# Mutating a helical minibinder against CheD

The target was CheD, a probable chemoreceptor glutamine deamidase from an unclassified member of the Acidobacteriota. Its binding site consisted mostly of loops, with some strand and helix, and mixed nonpolar patches with positively charged side chains.

Target sequence: MIRPHPLHAGELKVAGAPVRLVIHGLGSCVAVFVYDPDRRVGGLAHVLLPTPPKEPVHRAGRYATTAVAAMVSESLRMGARRAALLAKVTGGSRMFAIEAGADRPTIGDKNVEAALRALEEAGVRVVGTDTGGDRGRTVIADLEDGSLTIKTIRGSPRVI

Starting binder sequence (81 residues): SELEEDAREILQENFIAGLDQIRERRRRGDFNPRAAIRRYEDIVDELIEELEDNGALTPELRRELRRFDRDFEREIRRLAQ

Modelled complex:
């Protein structure tokens, strides 16, 4: 079994199989995964914020919009085909949301929305989501098969 | 500012998420306090860097955000005992 490579806040990694990537302890942050299942090339990003306030951007993985763009670009450079790319999105919990829960989206909600919009604009089909809720997540991406395994404090692991 | 508010919200949410995950791992005997502290510190570091890059970081705000680090480490140490 391949030891998973951890991605810390604001990091992203694009690789080819065999690679496993892990993000521990997602709260309001979002994990964005893009993947070409035929070429087995893809990437995972540990996103903190929806969009950069200004350019130039020094940490593409920190923001949903730039993380998607960077992962698509790097995947293509590594031999992925744009038409074959699919995506999965998880995270964006609302665990401390009393004030934010009124009529306003939380930062988790904003991150999810920005990621989904960026993927749509990039023409990458979203085939799985596990977002929102009130629990932290650990996420493992396996580039051999394109699975995301999601673990929370309760319940069995979920695979998307 | 909105960025400042977002940063505090991120730290608050991930504080709770981080502690919950460690409590669950501790129950299973899979407890690594140093890794948990480092992961939270990475979030604080990223947000401080973001605020600095946008001209929104004051010495007072930096100290406030670093207090999240110290508080998280303190809670992790308490759970380790």
């Amino acid at each position: 079994m391949i030891r998973p490579h951890p991605l810390h806040a604001g990091e992203l990694k694009v690789a080819g199989a065999p690679v496993r990537l892990v993000i521990h302890g997602l709260g309001s942050c979002v994990a964005v995964f893009v993947y070409d299942p035929d070429r087995r090339v893809g990437g995972l990003a540990h996103v903190l914020l929806p969009t950069p306030p200004k350019e130039p951007v020094h940490r593409a993985g920190r923001y949903a919009t730039t993380a998607v763009a960077a992962m698509v670009s790097e995947s293509l450079r590594m031999g992925a085909r744009r038409a074959a790319l699919l995506a999965k999105v998880t995270g964006g919990s609302r665990m401390f949301a009393i004030e934010a829960g009124a009529d306003r989206p939380t930062i988790g909600d904003k991150n999810v929305e920005a990621a989904l919009r960026a993927l749509e604009e990039a023409g990458v089909r979203v085939v799985g989501t596990d977002t929102g809720g009130d629990r932290g997540r650990t996420v493992i991406a396996d580039l051999e098969d394109g699975s995301l395994t999601i673990k929370t404090i309760r319940g069995s692991p979920r695979v998307i | 500012s909105e960025l400042e508010e977002d940063a505090r919200e991120i730290l608050q949410e991930n504080f709770i998420a981080g502690l919950d995950q460690i409590r669950e791992r501790r129950r299973r005997g899979d407890f690594n306090p140093r890794a948990a502290i480092r992961r939270y510190e990475d979030i604080v570091d990223e947000l401080i860097e973001e605020l600095e890059d946008n001209g929104a970081l004051t010495p007072e705000l930096r100290r406030e955000l670093r207090r999240f680090d110290r508080d998280f480490e303190r809670e992790i140490r308490r759970l380790a005992q």

Binder helix 1 ran from target K110 and I107, past M95 and F96, to H24 and I153. Helix 2 faced target A9, L48, R59 and R62. Each trial mutated the parent, meaning the best design so far. All structures and changes in binding were predicted, not measured.

## Trial 1: E49G

Binder E49, in helix 2, formed a salt bridge with target R62. Swapping in E49G gave a weaker predicted binder. Glycine hardly reached R62, and the loss probably reflected the missing charge pair, glycine's poor helix propensity, or both.

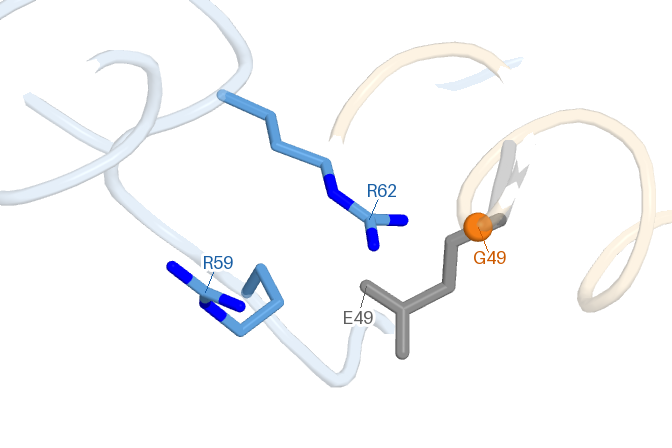
E49G near target R59 and R62, with the old side chain gray, the new one orange and target residues blue. Dashes in these pictures mark polar contacts in a single prediction; the text counts only contacts that most of the models share.

## Trial 2: E9G and E46D

Binder E9 lay against target T106 and I107, hydrogen-bonding to the I107 backbone. Binder E46 contacted target A9 and L48 and formed salt bridges with R59 and R62. The E9G/E46D variant was predicted to lower affinity sharply. No reliable pose emerged, so contacts could not explain the loss or assign it to either mutation.

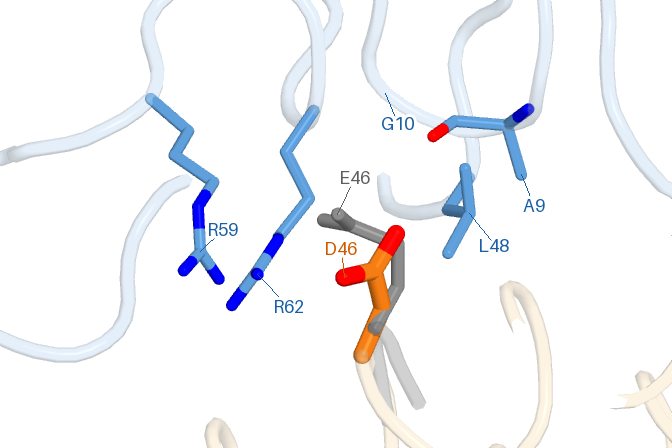
E46D with target A9, G10, L48, R59 and R62.

## Trial 3: Q12R and R25L

In helix 1, Q12 rested on target F96 and R25 hydrogen-bonded to target H24. When Q12R and R25L were introduced, predicted binding weakened. The binder could not be placed with confidence, leaving the cause unresolved.

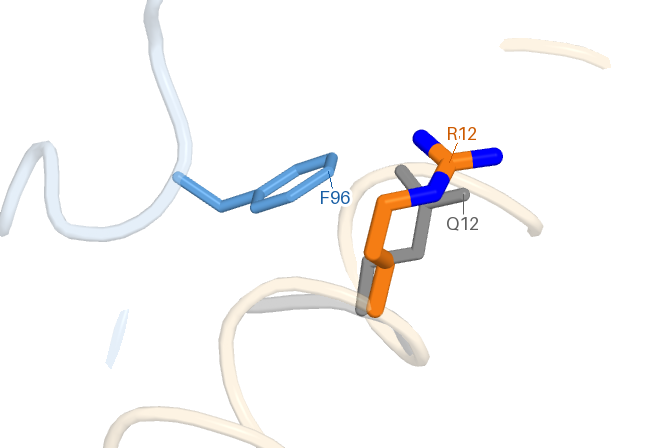
Q12R beside target F96, with the variant laid onto the parent's pose.

## Trial 4: E50A and N54Q

Binder E50 packed against target L49, R62 and Y63, with a salt bridge to R62 and a hydrogen bond to Y63. Binder N54 touched target P53. With E50A and N54Q, the design was expected to bind far better, and it became the parent.

A50 kept only the packing against target R62, while Q54 reached target K54 as well as P53. Binder L3 gained contact with target L49, and binder E46 with target R59. Alanine may have favored the helix and avoided the cost of partly burying a carboxylate, but neither mutation was tested alone.

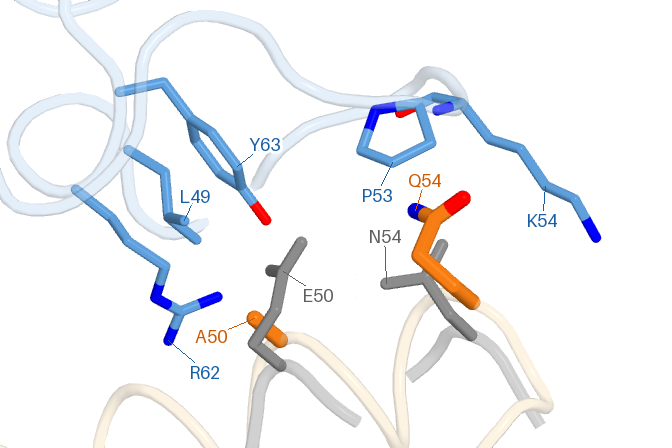
E50A and N54Q with target L49, P53, K54, R62 and Y63.

## Trial 5: E46D and Q54N

Binder E46 now packed against target A9, G10, L48 and R59 and paired with both R59 and R62. Binder Q54 lay on target P53 and K54. Swapping in E46D and Q54N left a weaker predicted binder. D46 kept both salt bridges but lost packing on target G10 and R59, and N54 lost target K54. Shorter reach at either position could have been responsible.

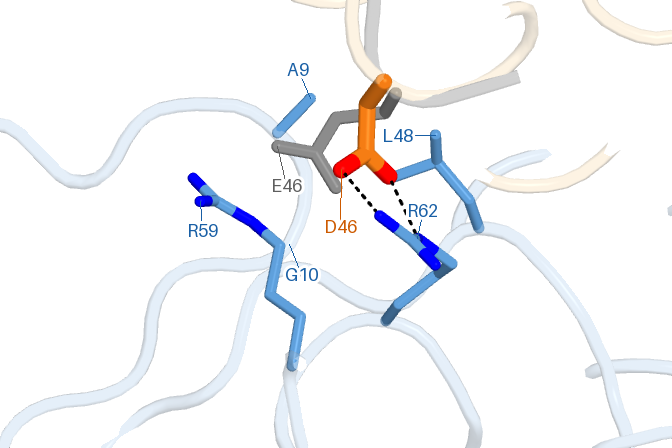
E46D among target A9, G10, L48, R59 and R62.

## Trial 6: R25P

In this parent, binder R25 only grazed target H24. The R25P variant was predicted to preserve affinity and was not retained. Proline made no lasting target contact. Tolerance of a residue that usually disrupts helices suggested that little depended on this position.

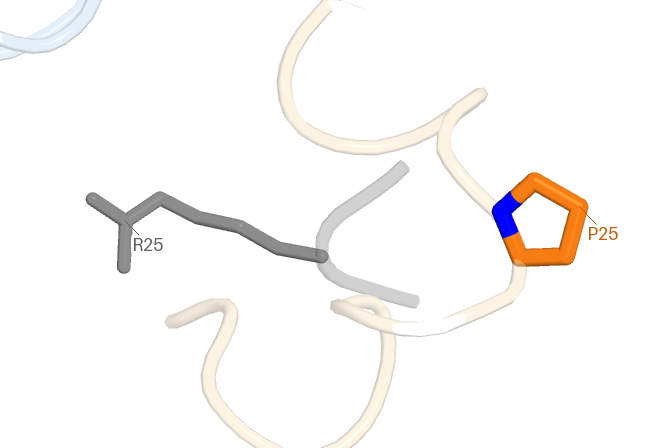
R25P, with the parent laid onto the new pose and no target residue near enough to draw.

## Trial 7: E9Q and Q54N

Binder E9 contacted target T106 and I107, and binder Q54 contacted target P53 and K54. When E9Q and Q54N were introduced, predicted binding was essentially unchanged, and the parent stayed.

Q9 preserved the packing and the hydrogen bond to the target I107 backbone, so charge seemed unnecessary there. N54 again lost target K54, this time with no evident penalty, which pointed to E46D as the likelier liability in trial 5.

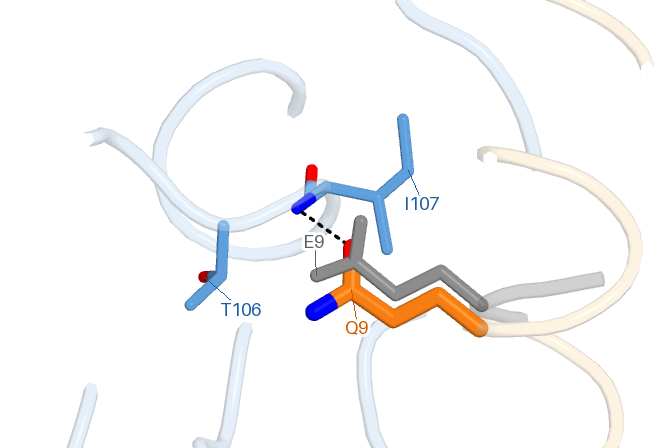
E9Q with target T106 and I107.

## Trial 8: E46R and E49Q

Binder E46 formed salt bridges with target R59 and R62, and binder E49 formed another with R62. With E46R and E49Q, the design was expected to bind far more poorly. R46 found a salt bridge to target E11 and a hydrogen bond to the A9 backbone, but sat near the positive R59. Q49 scarcely met target R62. Repulsion and lost charge pairs probably outweighed the new contacts.

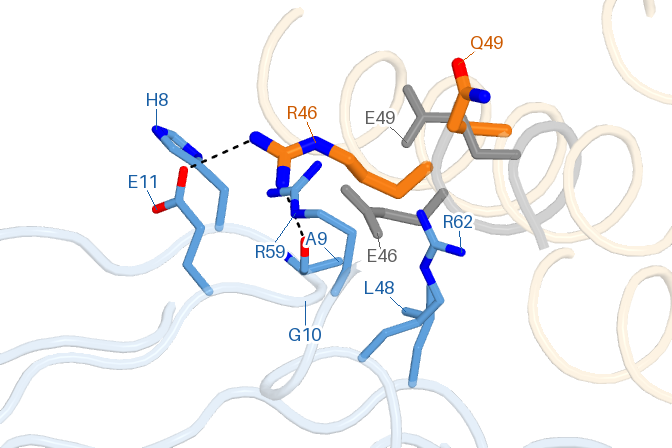
E46R and E49Q with target residues including A9, E11, R59 and R62.

## Trial 9: E9S and E46D

Binder E9 hydrogen-bonded to the target I107 backbone, while E46 spanned target A9, G10, L48 and the two arginines. Swapping in E9S and E46D produced a weaker binder in the prediction. S9 still touched target I107 but lost the hydrogen bond and the T106 contact. D46 again kept its salt bridges while losing packing on target G10 and R59. Both side chains may have been too short.

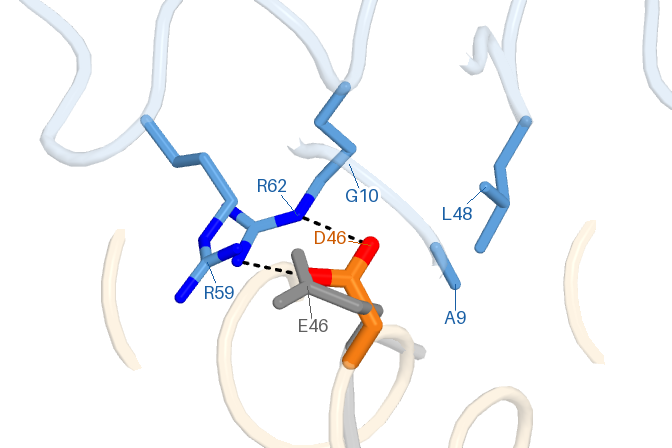
E46D beside target A9, G10, L48, R59 and R62.

## Trial 10: I10T

Binder I10 packed against target L49 and I107. The I10T variant was predicted to enhance affinity and became the parent.

T10 made only glancing contact with target S28, L48, L49 and I107. Packing was also lost between binder L3 and target L49, and between binder D42 and target H8. A smaller, more polar residue may have fitted better near target S28, but the contacts did not explain the gain.

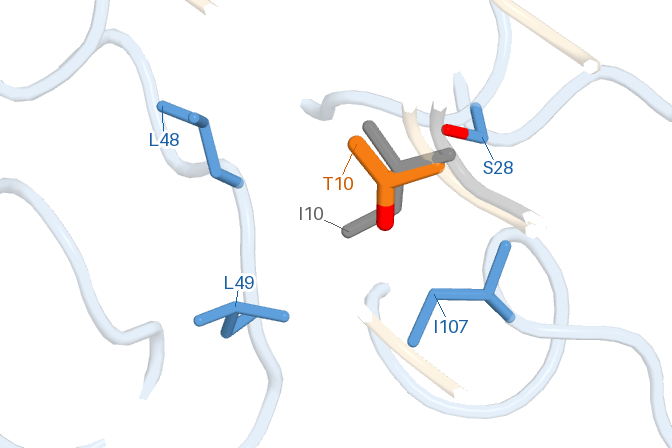
I10T with target S28, L48, L49 and I107.

## Trial 11: Q21L and D42N

Binder Q21 rested on target G25, and binder D42 brushed target H8 and A9. With Q21L and D42N, the design was expected to bind better, and both mutations were carried forward.

L21 lightly touched target H24, G25, T138 and I153, while N42 remained at the margin. Leucine may have been easier to shield from water against the target's strands, although such faint contacts established neither the cause nor which mutation mattered.

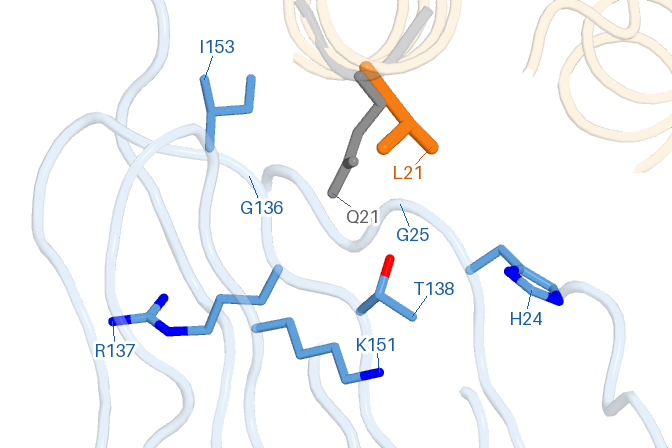
Q21L with target residues including H24, G25, T138 and I153.

## Trial 12: N14L and E49D

Binder N14 hydrogen-bonded to target S28 and the G27 backbone, and binder E49 paired with target R62. Swapping in N14L and E49D gave a far weaker predicted binder.

L14 lay against target G27, but its side chain could form neither hydrogen bond. D49 kept the salt bridge and added a hydrogen bond to target H58. Removing a polar partner from the target loop therefore seemed the likelier cause, though N14L was not isolated and binder R25 and E46 also lost hydrogen bonds.

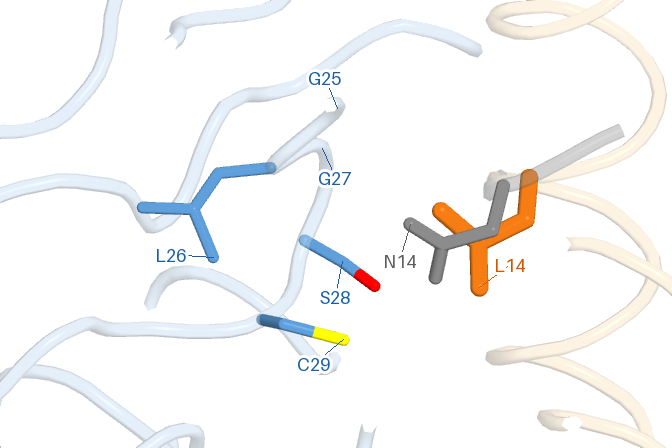
N14L with target G25, L26, G27, S28 and C29.

## Trial 13: L47V

Binder L47 packed against target L48 and L49. When L47V was introduced, computed binding was essentially unchanged, and the parent was kept. Valine only skimmed target L48, while binder N14 gained a hydrogen bond to the target S28 backbone. Either the lost packing mattered little or the new bond offset it.

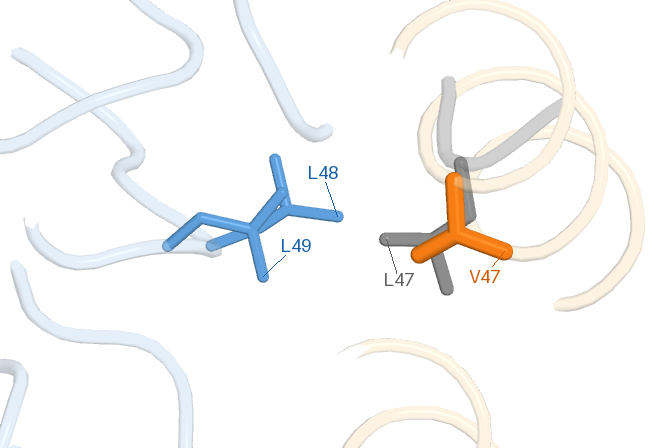
L47V with target L48 and L49.

## Trial 14: D6W and A50W

Binder D6 touched target I107 and formed a salt bridge with K110, while binder A50 sat against target R62. With D6W and A50W, the design was expected to bind far more poorly. The binder shifted, placing W6 on target G25, M95 and F96, and W50 on target M95, F96 and I153. The original arrangement probably could not accommodate one or both large rings.

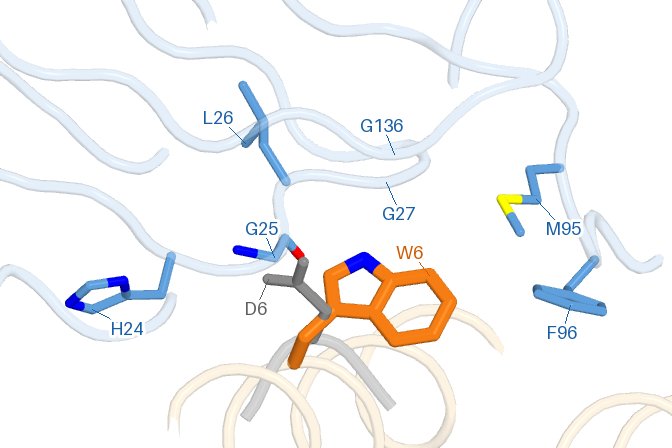
D6W near target G25, M95 and F96, with the parent laid onto the new pose.

## Trial 15: E13F and Q54F

Binder E13 contacted target S28, R94, M95 and F96, hydrogen-bonding to the M95 backbone. Binder Q54 lay on target P53 and K54 and bonded to the K54 backbone. The E13F/Q54F variant was predicted to preserve affinity and was not adopted.

F13 gave up the hydrogen bond and target F96 but reached I98, T106 and I107, while F54 kept only target P53. Broader nonpolar packing may have balanced the lost polar contacts.

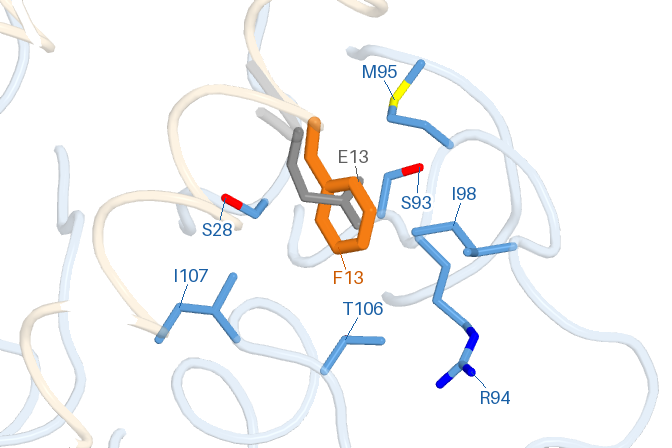
E13F with target S28, S93, R94, M95, I98, T106 and I107.

## Trial 16: E9R and L47E

Binder E9 engaged target T106 and I107, and binder L47 lay against target L48 and L49. When E9R and L47E were introduced, predicted binding weakened greatly. No dependable pose was obtained, so any explanation remained tentative. An arginine side chain cannot accept a backbone hydrogen bond as glutamate can, and a carboxylate is poorly suited to a patch of leucines.

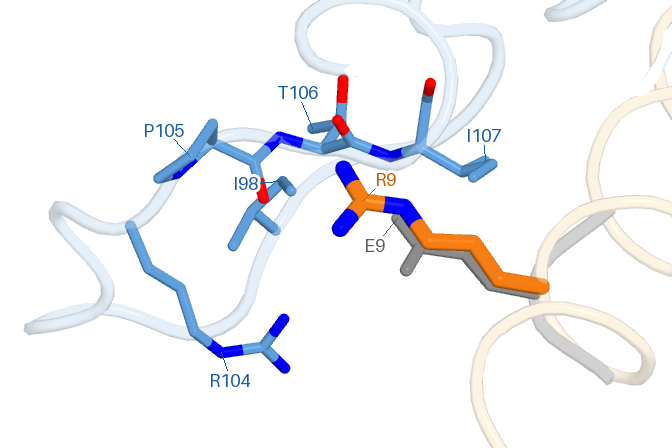
E9R near target R104, T106 and I107, with the variant laid onto the parent's pose.

## Trial 17: Q54I

Binder Q54 packed against target P53 and K54 and hydrogen-bonded to the K54 backbone. Swapping in Q54I gave a design predicted to bind much like the parent, which was retained. Isoleucine kept both packing contacts, and binder L3 regained target L49. The hydrogen bond thus appeared dispensable.

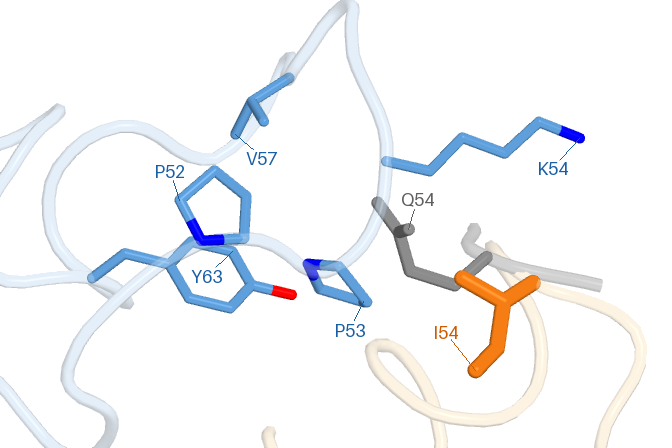
Q54I with target P52, P53, K54, V57 and Y63.

## The design carrying I10T, Q21L, D42N, E50A and N54Q

The best design overall came from trial 11. It was predicted to bind far better than the starting design, and its interface was modelled with confidence.

Final binder sequence: SELEEDARETLQENFIAGLDLIRERRRRGDFNPRAAIRRYENIVDELIEALEDQGALTPELRRELRRFDRDFEREIRRLAQ

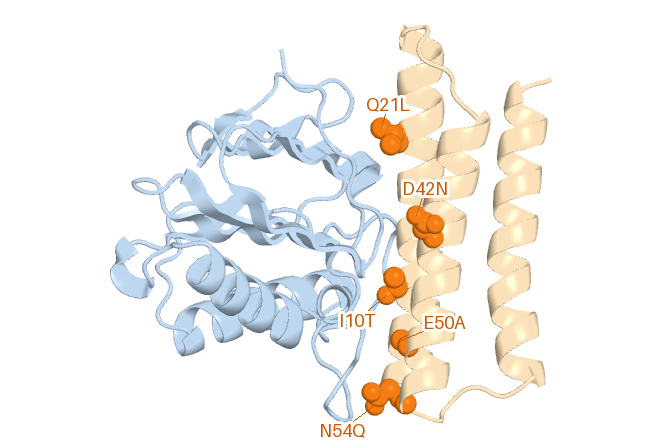
The final complex, with the target pale blue, the binder pale orange and the side chains changed by I10T, Q21L, D42N, E50A and N54Q as orange spheres.

## What CheD wanted from a binder

On binder helix 1, the predictions favored polar side chains able to reach the target backbone: glutamate or glutamine at position 9 for target I107, and asparagine at 14 for target G27 and S28. The best design also kept D6 beside target K110, and Q12, E13 and I16 over the patch formed by target M95 and F96. Threonine was preferred to isoleucine at binder position 10, and L21 was favored together with N42 in helix 2.

Helix 2 fared best with acidic residues facing target R59 and R62, particularly a full-length glutamate at 46, supported by E49. A small alanine at 50 was favored in combination with Q54, although position 54 accepted several side chains. Binder position 25 tolerated proline, and 47 tolerated valine.

The predictions argued against glycine at binder position 49. With less certainty, because the mutations came in pairs, they also disfavored short or positive residues at 9 and 46, arginine at 12, leucine at 14, glutamate at 47, and tryptophan at 6 and 50.